A nanobody against aspartate 1-decarboxylase

How does a protein grip a surface where greasy and charged side chains lie side by side? That was the problem posed by this site on aspartate 1-decarboxylase from Bacteroidota. Its strands mix leucines and isoleucines, which favor burial, with glutamates, whose carboxylates are costly to take out of water.

The target sequence was: MHHNILKAKIHTVRVTEANVKYKGSITIDEDLLDAAKIKKYEQLYINNASNGSRIMTYVLPGKRGSGEVCMNGGAALHAKEGDIVHVLAFCSLSDEELDKHIPLVVFTDENNHIESIEEYL

The starting binder, a nanobody, was: QLQLVESGGGLVQAGGSLRLSCTASGSAYAMGWFRQGPGKEREFVAVIFFLTGNTYYVDSVKGRFTISRDNAKNTLYLQMNSLKSEDTAVYYCAARVRHGYGSETYWGKGTRVTVSS

Predicted starting complex, target first:
């Protein structure tokens, strides 16, 4: 049996830009993606804590160290600069894989740089 | 309260190696290293989780730096190989301790690493 399980969360990032004319759906500083083990084009859920919107989109890597979190295209209709969002990645795991699985949570500071990485035990 | 004592910093030529040490006075569930370069914000470098043994690194140091621990000596290490001028920073040891439902981070005073060309 396979289950959709939380792989990683990037907790409490600030949207740095939202533009309906930009290519893609969400651009995130690649240092954050690497810390959460999120790959280019991976499907993400974005929970907007500022307005209650929840969307599904895909990710493109942003400039390392920039703190960039940019909502592009249709995703920009669901957020604006300064909004607080949570980024969630899920994976499909078999019953056997589930026993060894440890989700990660990446906590960020007010500039969207890594504050800590936690194993979600 | 947890005390952290770092050592091993110094002057080294580019391409060289250093090993940093951090001795903790008590228990933590994770320990790690941060660094602050000239005119820069403090940045995450590496962490090790003691229960799982898993390690995590910032991308710029992957393959060059190795975090490890000696359980018997309650000591954290950072082996730094193939050093670059960009690695010049004050390196801070950090330890995370659980307090009930939360956690607290304790910091060392730092050890200076200077990489010359």
């Amino acid at each position: 049996m396979h289950h959709n399980i939380l792989k990683a969360k990037i907790h409490t990032v600030r949207v740095t830009e939202a533009n309906v004319k930009y290519k893609g759906s969400i651009t995130i500083d690649e240092d954050l993606l690497d810390a959460a083990k999120i790959k280019k084009y991976e499907q993400l859920y974005i929970n907007n804590a500022s307005n209650g919107s929840r969307i599904m989109t895909y990710v493109l890597p942003g400039k390392r160290g920039s703190g960039e979190v940019c909502m592009n295209g249709g995703a920009a209709l669901h957020a604006k600069e300064g909004d607080i969002v949570h980024v969630l990645a899920f994976c499909s795991l078999s019953d056997e894989e589930l026993d060894k699985h440890i989700p990660l949570v990446v906590f960020t500071d007010e500039n969207n740089h890594i504050e800590s990485i936690e194993e979600y035990l | 309260q947890l005390q952290l004592v770092e050592s091993g910093g110094g002057l080294v030529q580019a391409g060289g190696s250093l090993r940093l040490s951090c001795t903790a006075s008590g228990s933590a569930y994770a320990m790690g290293w941060f660094r602050q370069g000239p005119g820069k914000e403090r940045e995450f470098v590496a962490v090790i989780f003691f229960l799982t043994g898993n390690t995590y690194y910032v991308d710029s140091v992957k393959g060059r730096f190795t975090i490890s621990r000696d359980n018997a000596k309650n000591t954290l290490y950072l082996q730094m190989n193939s050093l670059k001028s960009e690695d010049t920073a004050v390196y801070y040891c950090a330890a995370r301790v659980r307090h009930g439902y939360g956690s607290e981070t304790y910091w060392g005073k730092g050890t200076r690493v200077t990489v010359s060309s």

Residues are numbered sequentially along each chain, not by an antibody scheme. Every structure, and every verdict on whether a mutation helped, hurt or left binding alone, was computed rather than measured.

In the starting model, the binder's Tyr29 and Arg96 engaged target Glu118, while its Thr52, Asn54 and Tyr56 hydrogen-bonded to target Glu119. Binder Phe44 lay against target Ile114 and Ile117, and binder Phe49 covered target Ile117 through Glu119. Each mutant was compared with its parent, meaning the best design up to that point.

Under Tyr29Phe/Tyr56Phe, predicted binding was far worse. The mutations kept both rings but removed the hydroxyls of tyrosines that had hydrogen-bonded to target Glu118 and Glu119, respectively, and the mutant could not be placed reliably on the target. At least one hydroxyl probably mattered, though the pair could not show which.

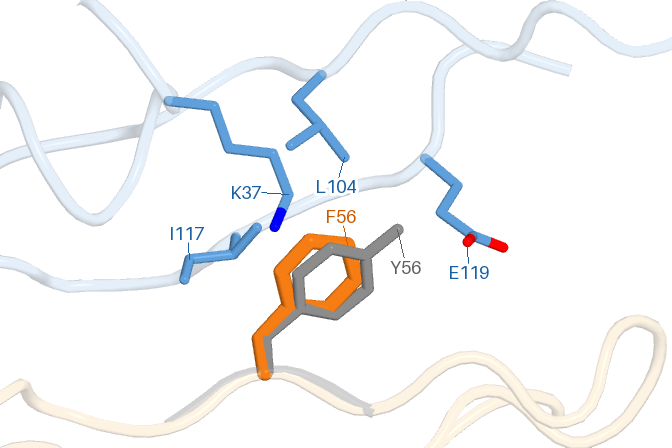
Tyr56Phe is laid onto the parent's pose, with the old side chain gray, the new one orange, and target Lys37, Leu104, Ile117 and Glu119 blue. These views use one predicted model apiece and draw its polar contacts as dashes; a bond that most other predictions lack is treated as absent in the text.

As for Asn54Asp/Tyr56Phe, it was predicted to bind much more loosely. Both original residues had hydrogen-bonded to target Glu119, and no convincing complex formed in the model without them. Plausibly the glutamate lost its donors and faced a repelling aspartate instead.

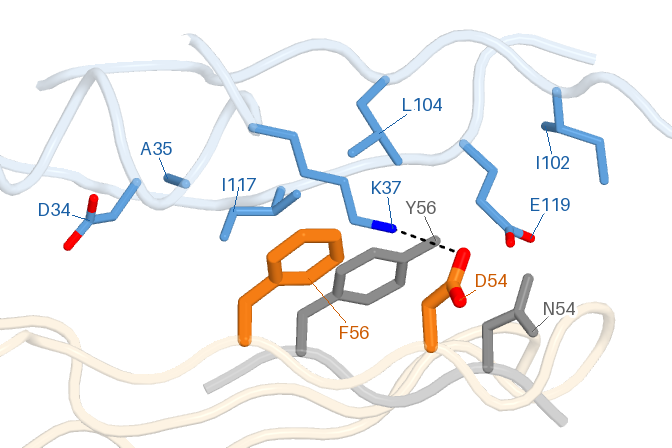
Asn54Asp/Tyr56Phe is shown with target residues including Lys37, Leu104, Ile117 and Glu119.

Much weaker binding was computed for Thr52Glu. The threonine had rested against target Glu119 and hydrogen-bonded to it, whereas the mutant had no dependable placement. The likely cause was the exchange of a small hydroxyl donor for a longer side chain with the same charge as its partner.

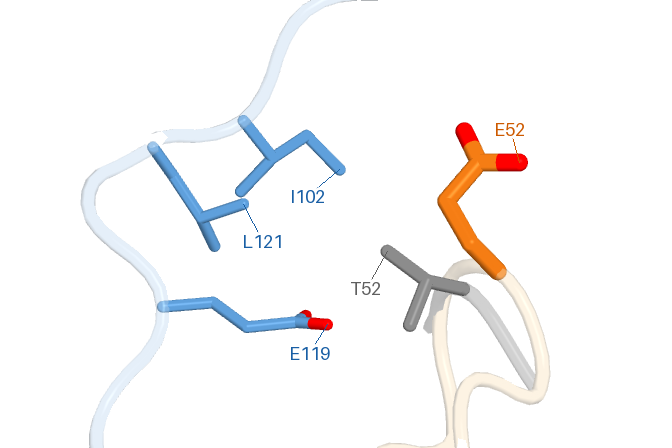
Thr52Glu is shown with target Ile102, Glu119 and Leu121.

The predicted effect of Phe49Glu on binding was strongly unfavorable. The ring had covered target Ile117, Glu118 and Glu119, and with it gone the binder's position became uncertain. A carboxylate presumably made a poor cover for an isoleucine and its acidic neighbors.

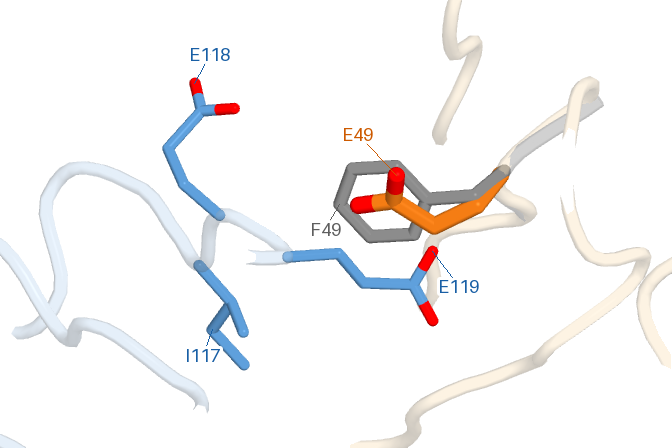
Phe49Glu is laid onto the parent's pose beside target Ile117, Glu118 and Glu119.

The affinity of Phe49Met/Tyr101Gly was estimated to be higher than the parent's. Methionine stayed against target Glu118 and Glu119 but gave up Ile117, while binder position 101 made no lasting contact before or after. New packing appeared between binder Phe34 and target Glu115, binder Leu51 and target Leu121, and binder Asn54 and target Glu119, although binder Asp59 and Arg96 lost some. A flexible nonpolar chain may have let the surfaces settle together, but neither mutation could be credited alone. This mutant became the parent.

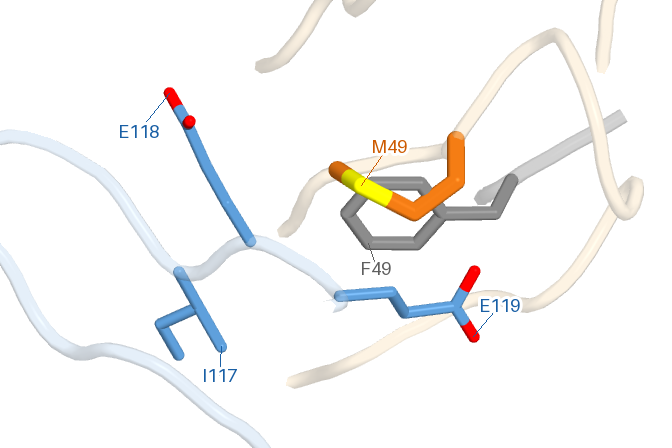
Phe49Met is shown with target Ile117, Glu118 and Glu119.

With Thr52Arg/Arg96Trp, modelled binding was far worse. In the parent, Thr52 had hydrogen-bonded to target Glu119, and Arg96 had formed salt bridges with target Glu115 and Glu118 while touching Ser116. The mutant yielded no trustworthy complex. Arginine might seem a natural partner for Glu119, but it may have been too large for position 52, and tryptophan could not replace the charge at 96.

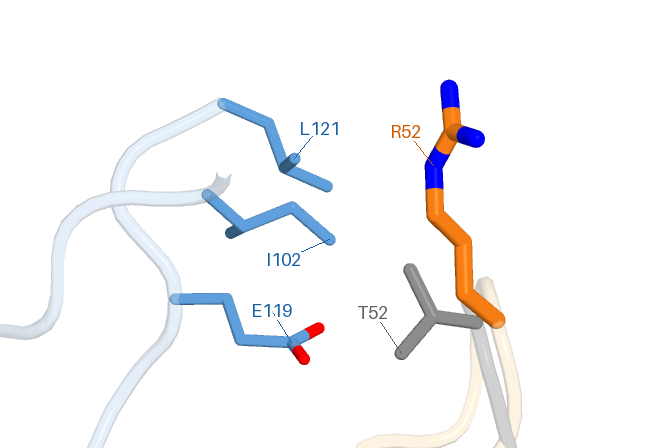
Thr52Arg is laid onto the parent's pose beside target Ile102, Glu119 and Leu121.

Thr52Lys/Arg96His was also expected to hold the target much more loosely. The same contacts were at stake, and again the binding geometry was unresolved. Histidine is shorter than arginine and mostly neutral, so it was probably a poor substitute in a salt bridge, though the lysine may have shared the blame.

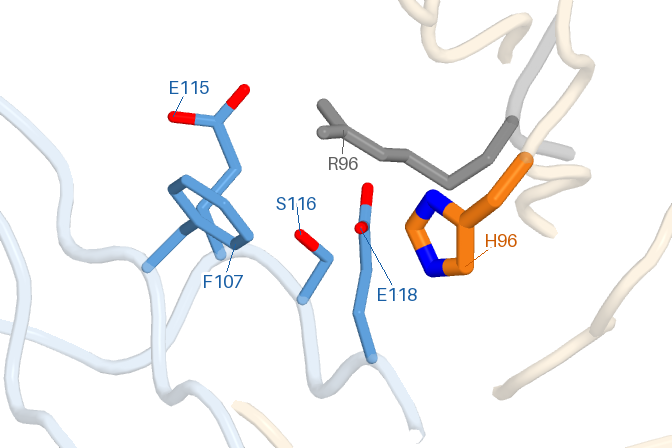
Arg96His is shown with target Phe107, Glu115, Ser116 and Glu118.

For Tyr29Asn/Leu51Arg, computed binding was about unchanged. Asn29 gave up the tyrosine's hydrogen bond and packing with target Glu118, while Arg51 lay against target Leu121 as leucine had. Among other rearrangements, binder Arg98 gained a salt bridge to target Glu118 and binder Arg96 lost one to target Glu115. Gains and losses may have cancelled, and Tyr29 appeared replaceable in this setting. The parent was retained.

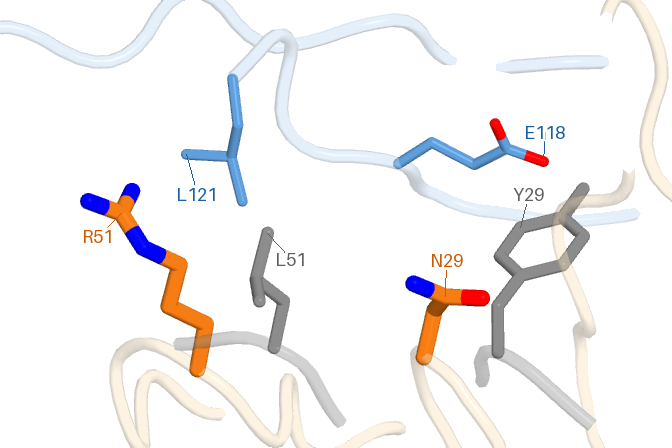
Tyr29Asn/Leu51Arg is shown with target Glu118 and Leu121.

Met49Asn had a sharply unfavorable predicted effect. Methionine had leaned on target Glu118 and Glu119, and with asparagine no credible pose emerged. Together with the earlier glutamate, this suggested that binder position 49 needed a sizeable nonpolar side chain, even beside acids, whose methylene groups also offer packing surface.

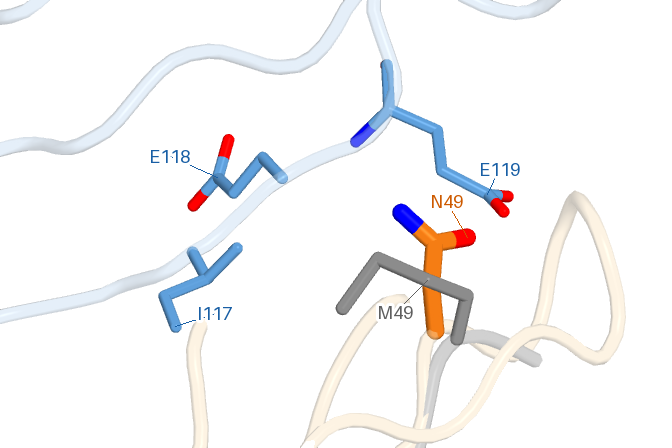
Met49Asn is laid onto the parent's pose beside target Ile117, Glu118 and Glu119.

The estimated affinity of Asn54Leu/Thr105Ala was lower than the parent's. Leu54 lost the hydrogen bond to target Glu119 and only grazed target Leu104, while Ala105 lost the threonine's bond to target Glu115. The binder shifted, gaining nonpolar contacts through Met49 and Leu51 but breaking the bond from its Tyr56 to target Glu119. The added packing apparently did not repay the polar losses.

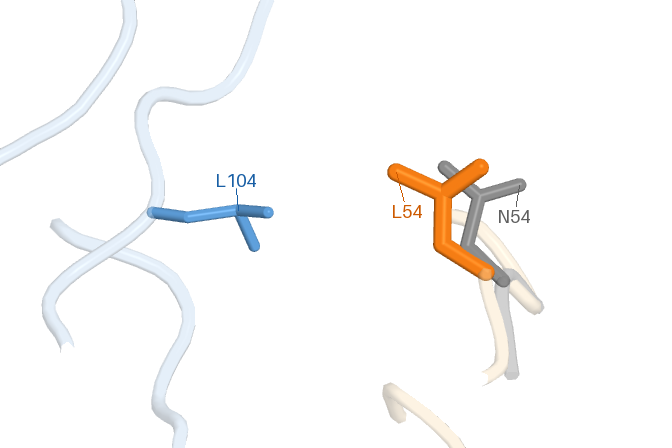
Asn54Leu is shown near target Leu104, with the parent laid onto the mutant's pose.

Under Ala30Gln/His99Thr, predicted binding improved. Alanine had made no persistent contact, but Gln30 hydrogen-bonded to target Glu118 and to the backbone of target Ile117. Binder position 99 had no steady partner in either form. Elsewhere, binder Met49 regained target Ile117, and binder Leu51 slipped away from target Leu121. The glutamine amide, able both to donate and to accept, offered the likelier explanation, though it was not tested alone. Both mutations were carried forward.

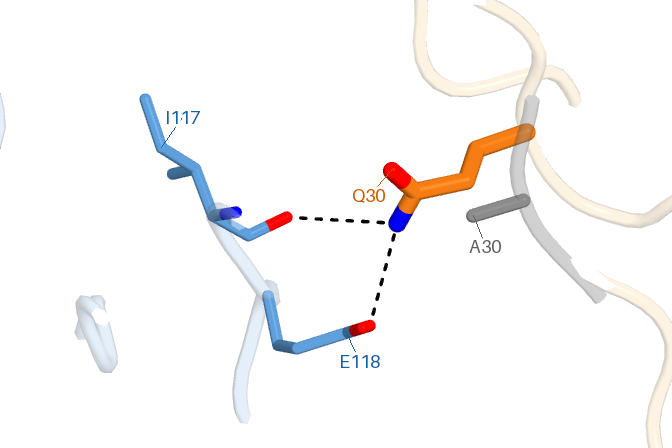
Ala30Gln is shown with target Ile117 and Glu118.

Leu51Glu was predicted to bind more tightly than this new parent. Leucine had only brushed target Leu121, whereas glutamate packed against it, and binder Thr52 now did too. That closer fit may have helped, but the contacts did not explain why an acid should suit the spot. This mutant became the parent.

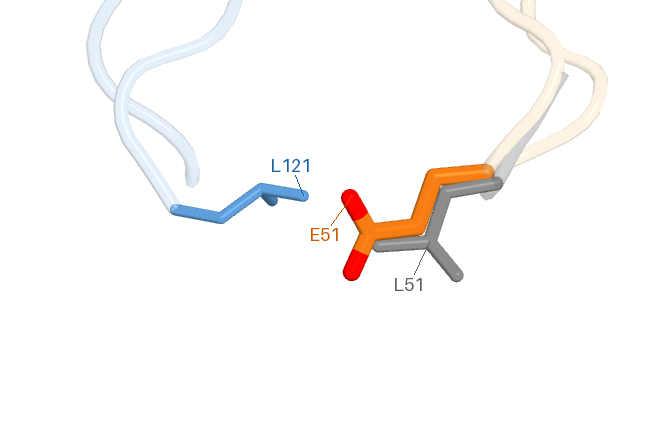
Leu51Glu is shown with target Leu121.

The computation gave much weaker binding for Tyr56Met/Arg96Phe. Met56 touched target Ala35, Lys37 and Ile117 but lost the tyrosine's contacts with Leu104 and Glu119. Phe96 still rested on target Ser116, without the salt bridge to Glu118, and binder Gln30 also lost its bond to that glutamate. Packing alone seemed unable to satisfy the target's acids.

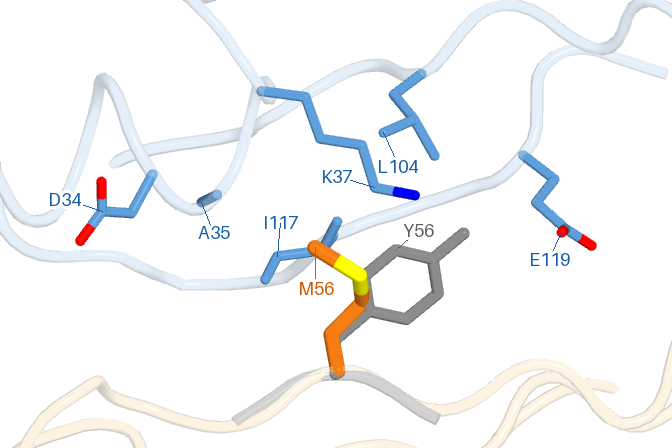
Tyr56Met is shown with target residues including Ala35, Lys37, Leu104, Ile117 and Glu119.

The modelled effect of Gln30Ala/Met49Phe, which restored two starting residues, was strongly unfavorable. Phenylalanine covered target Ile117 through Glu119, but alanine lost the hydrogen bonds to the target's Ile117 backbone and Glu118. Binder Glu41 also came near the like-charged target Asp109. The result supported a role for Gln30 without isolating it.

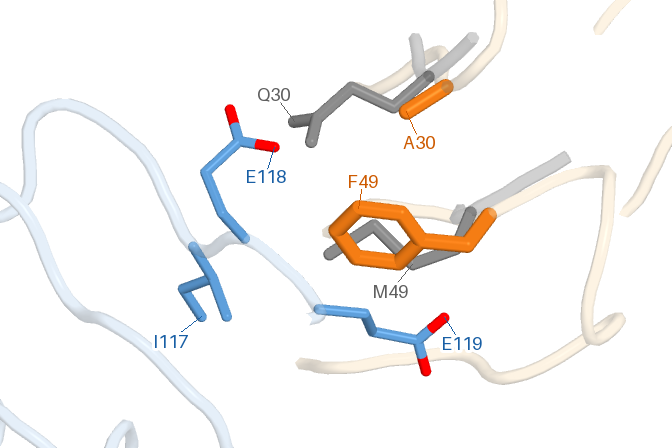
Gln30Ala/Met49Phe is shown with target Ile117, Glu118 and Glu119.

The affinity of Gln30Asn/Met49Phe was estimated to be far below the parent's. Asn30 scarcely reached target Ile117 and Glu118. Phe49 lay on target Glu118 and Glu119, and neither it nor binder Tyr56 packed against target Ile117. An amide one methylene shorter may have been unable to span the gap, though the phenylalanine could also have contributed.

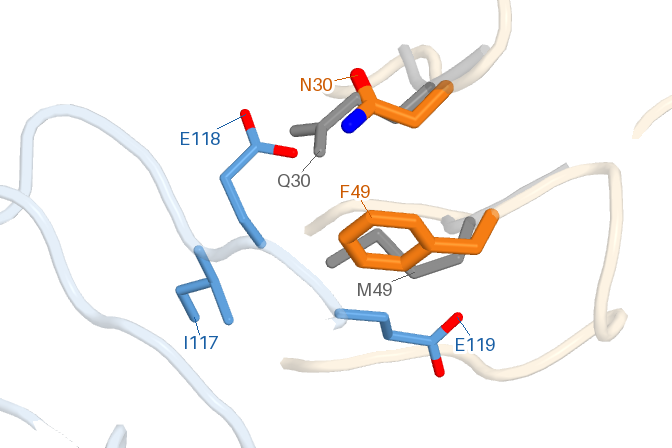
Gln30Asn/Met49Phe is shown with target Ile117, Glu118 and Glu119.

With Tyr56Met alone, predicted binding was far worse. Methionine kept target Leu104 and Ile117 but lost both packing and hydrogen bonding with Glu119. The binder shifted, and its Gln30, Glu41 and Asp59 lost contacts with target Glu118, Asn111 and Arg64, respectively. Replacing the tyrosine was thus costly even with Arg96 intact, perhaps because its rigid ring and hydroxyl held the interface in register.

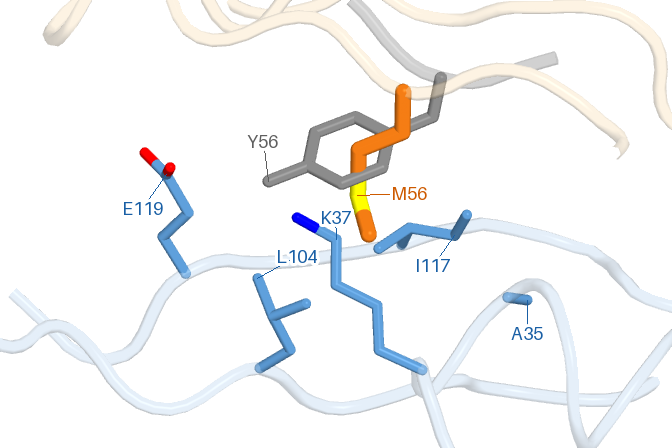
Tyr56Met is shown with target Ala35, Lys37, Leu104, Ile117 and Glu119.

The best design overall carried Ala30Gln/Met49 in place of the starting Ala30 and Phe49, together with Leu51Glu, His99Thr and Tyr101Gly. It was predicted to bind far better than the start, with a confidently modelled interface.

Its sequence was: QLQLVESGGGLVQAGGSLRLSCTASGSAYQMGWFRQGPGKEREFVAVIMFETGNTYYVDSVKGRFTISRDNAKNTLYLQMNSLKSEDTAVYYCAARVRTGGGSETYWGKGTRVTVSS

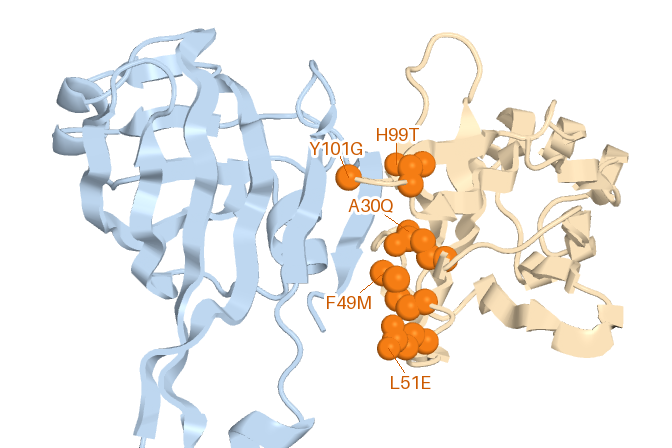
The whole final complex is shown with the target pale blue, the binder pale orange, and the side chains that differ from the start as orange spheres.

What, then, did this target want? The predictions favored a binder that gave target Glu118 and Glu119 polar partners while covering the nonpolar residues around them. For Glu119, that meant compact donors at binder positions 52 and 54, threonine and asparagine, and a tyrosine at 56. For Glu118, it meant the charge of binder Arg96 and the long amide of binder Gln30, which also reached the target backbone, although positions 30, 54 and 96 were only ever changed alongside others. Nonpolar cover came from binder Met49 and the untested Phe44. Binder position 29 seemed more forgiving, and position 51 did better with glutamate than with leucine.

The predictions disfavored an acid or a short amide at binder position 49, long charged side chains at 52, and trading the glutamates' partners at 54, 56 and 96 for side chains that could only pack.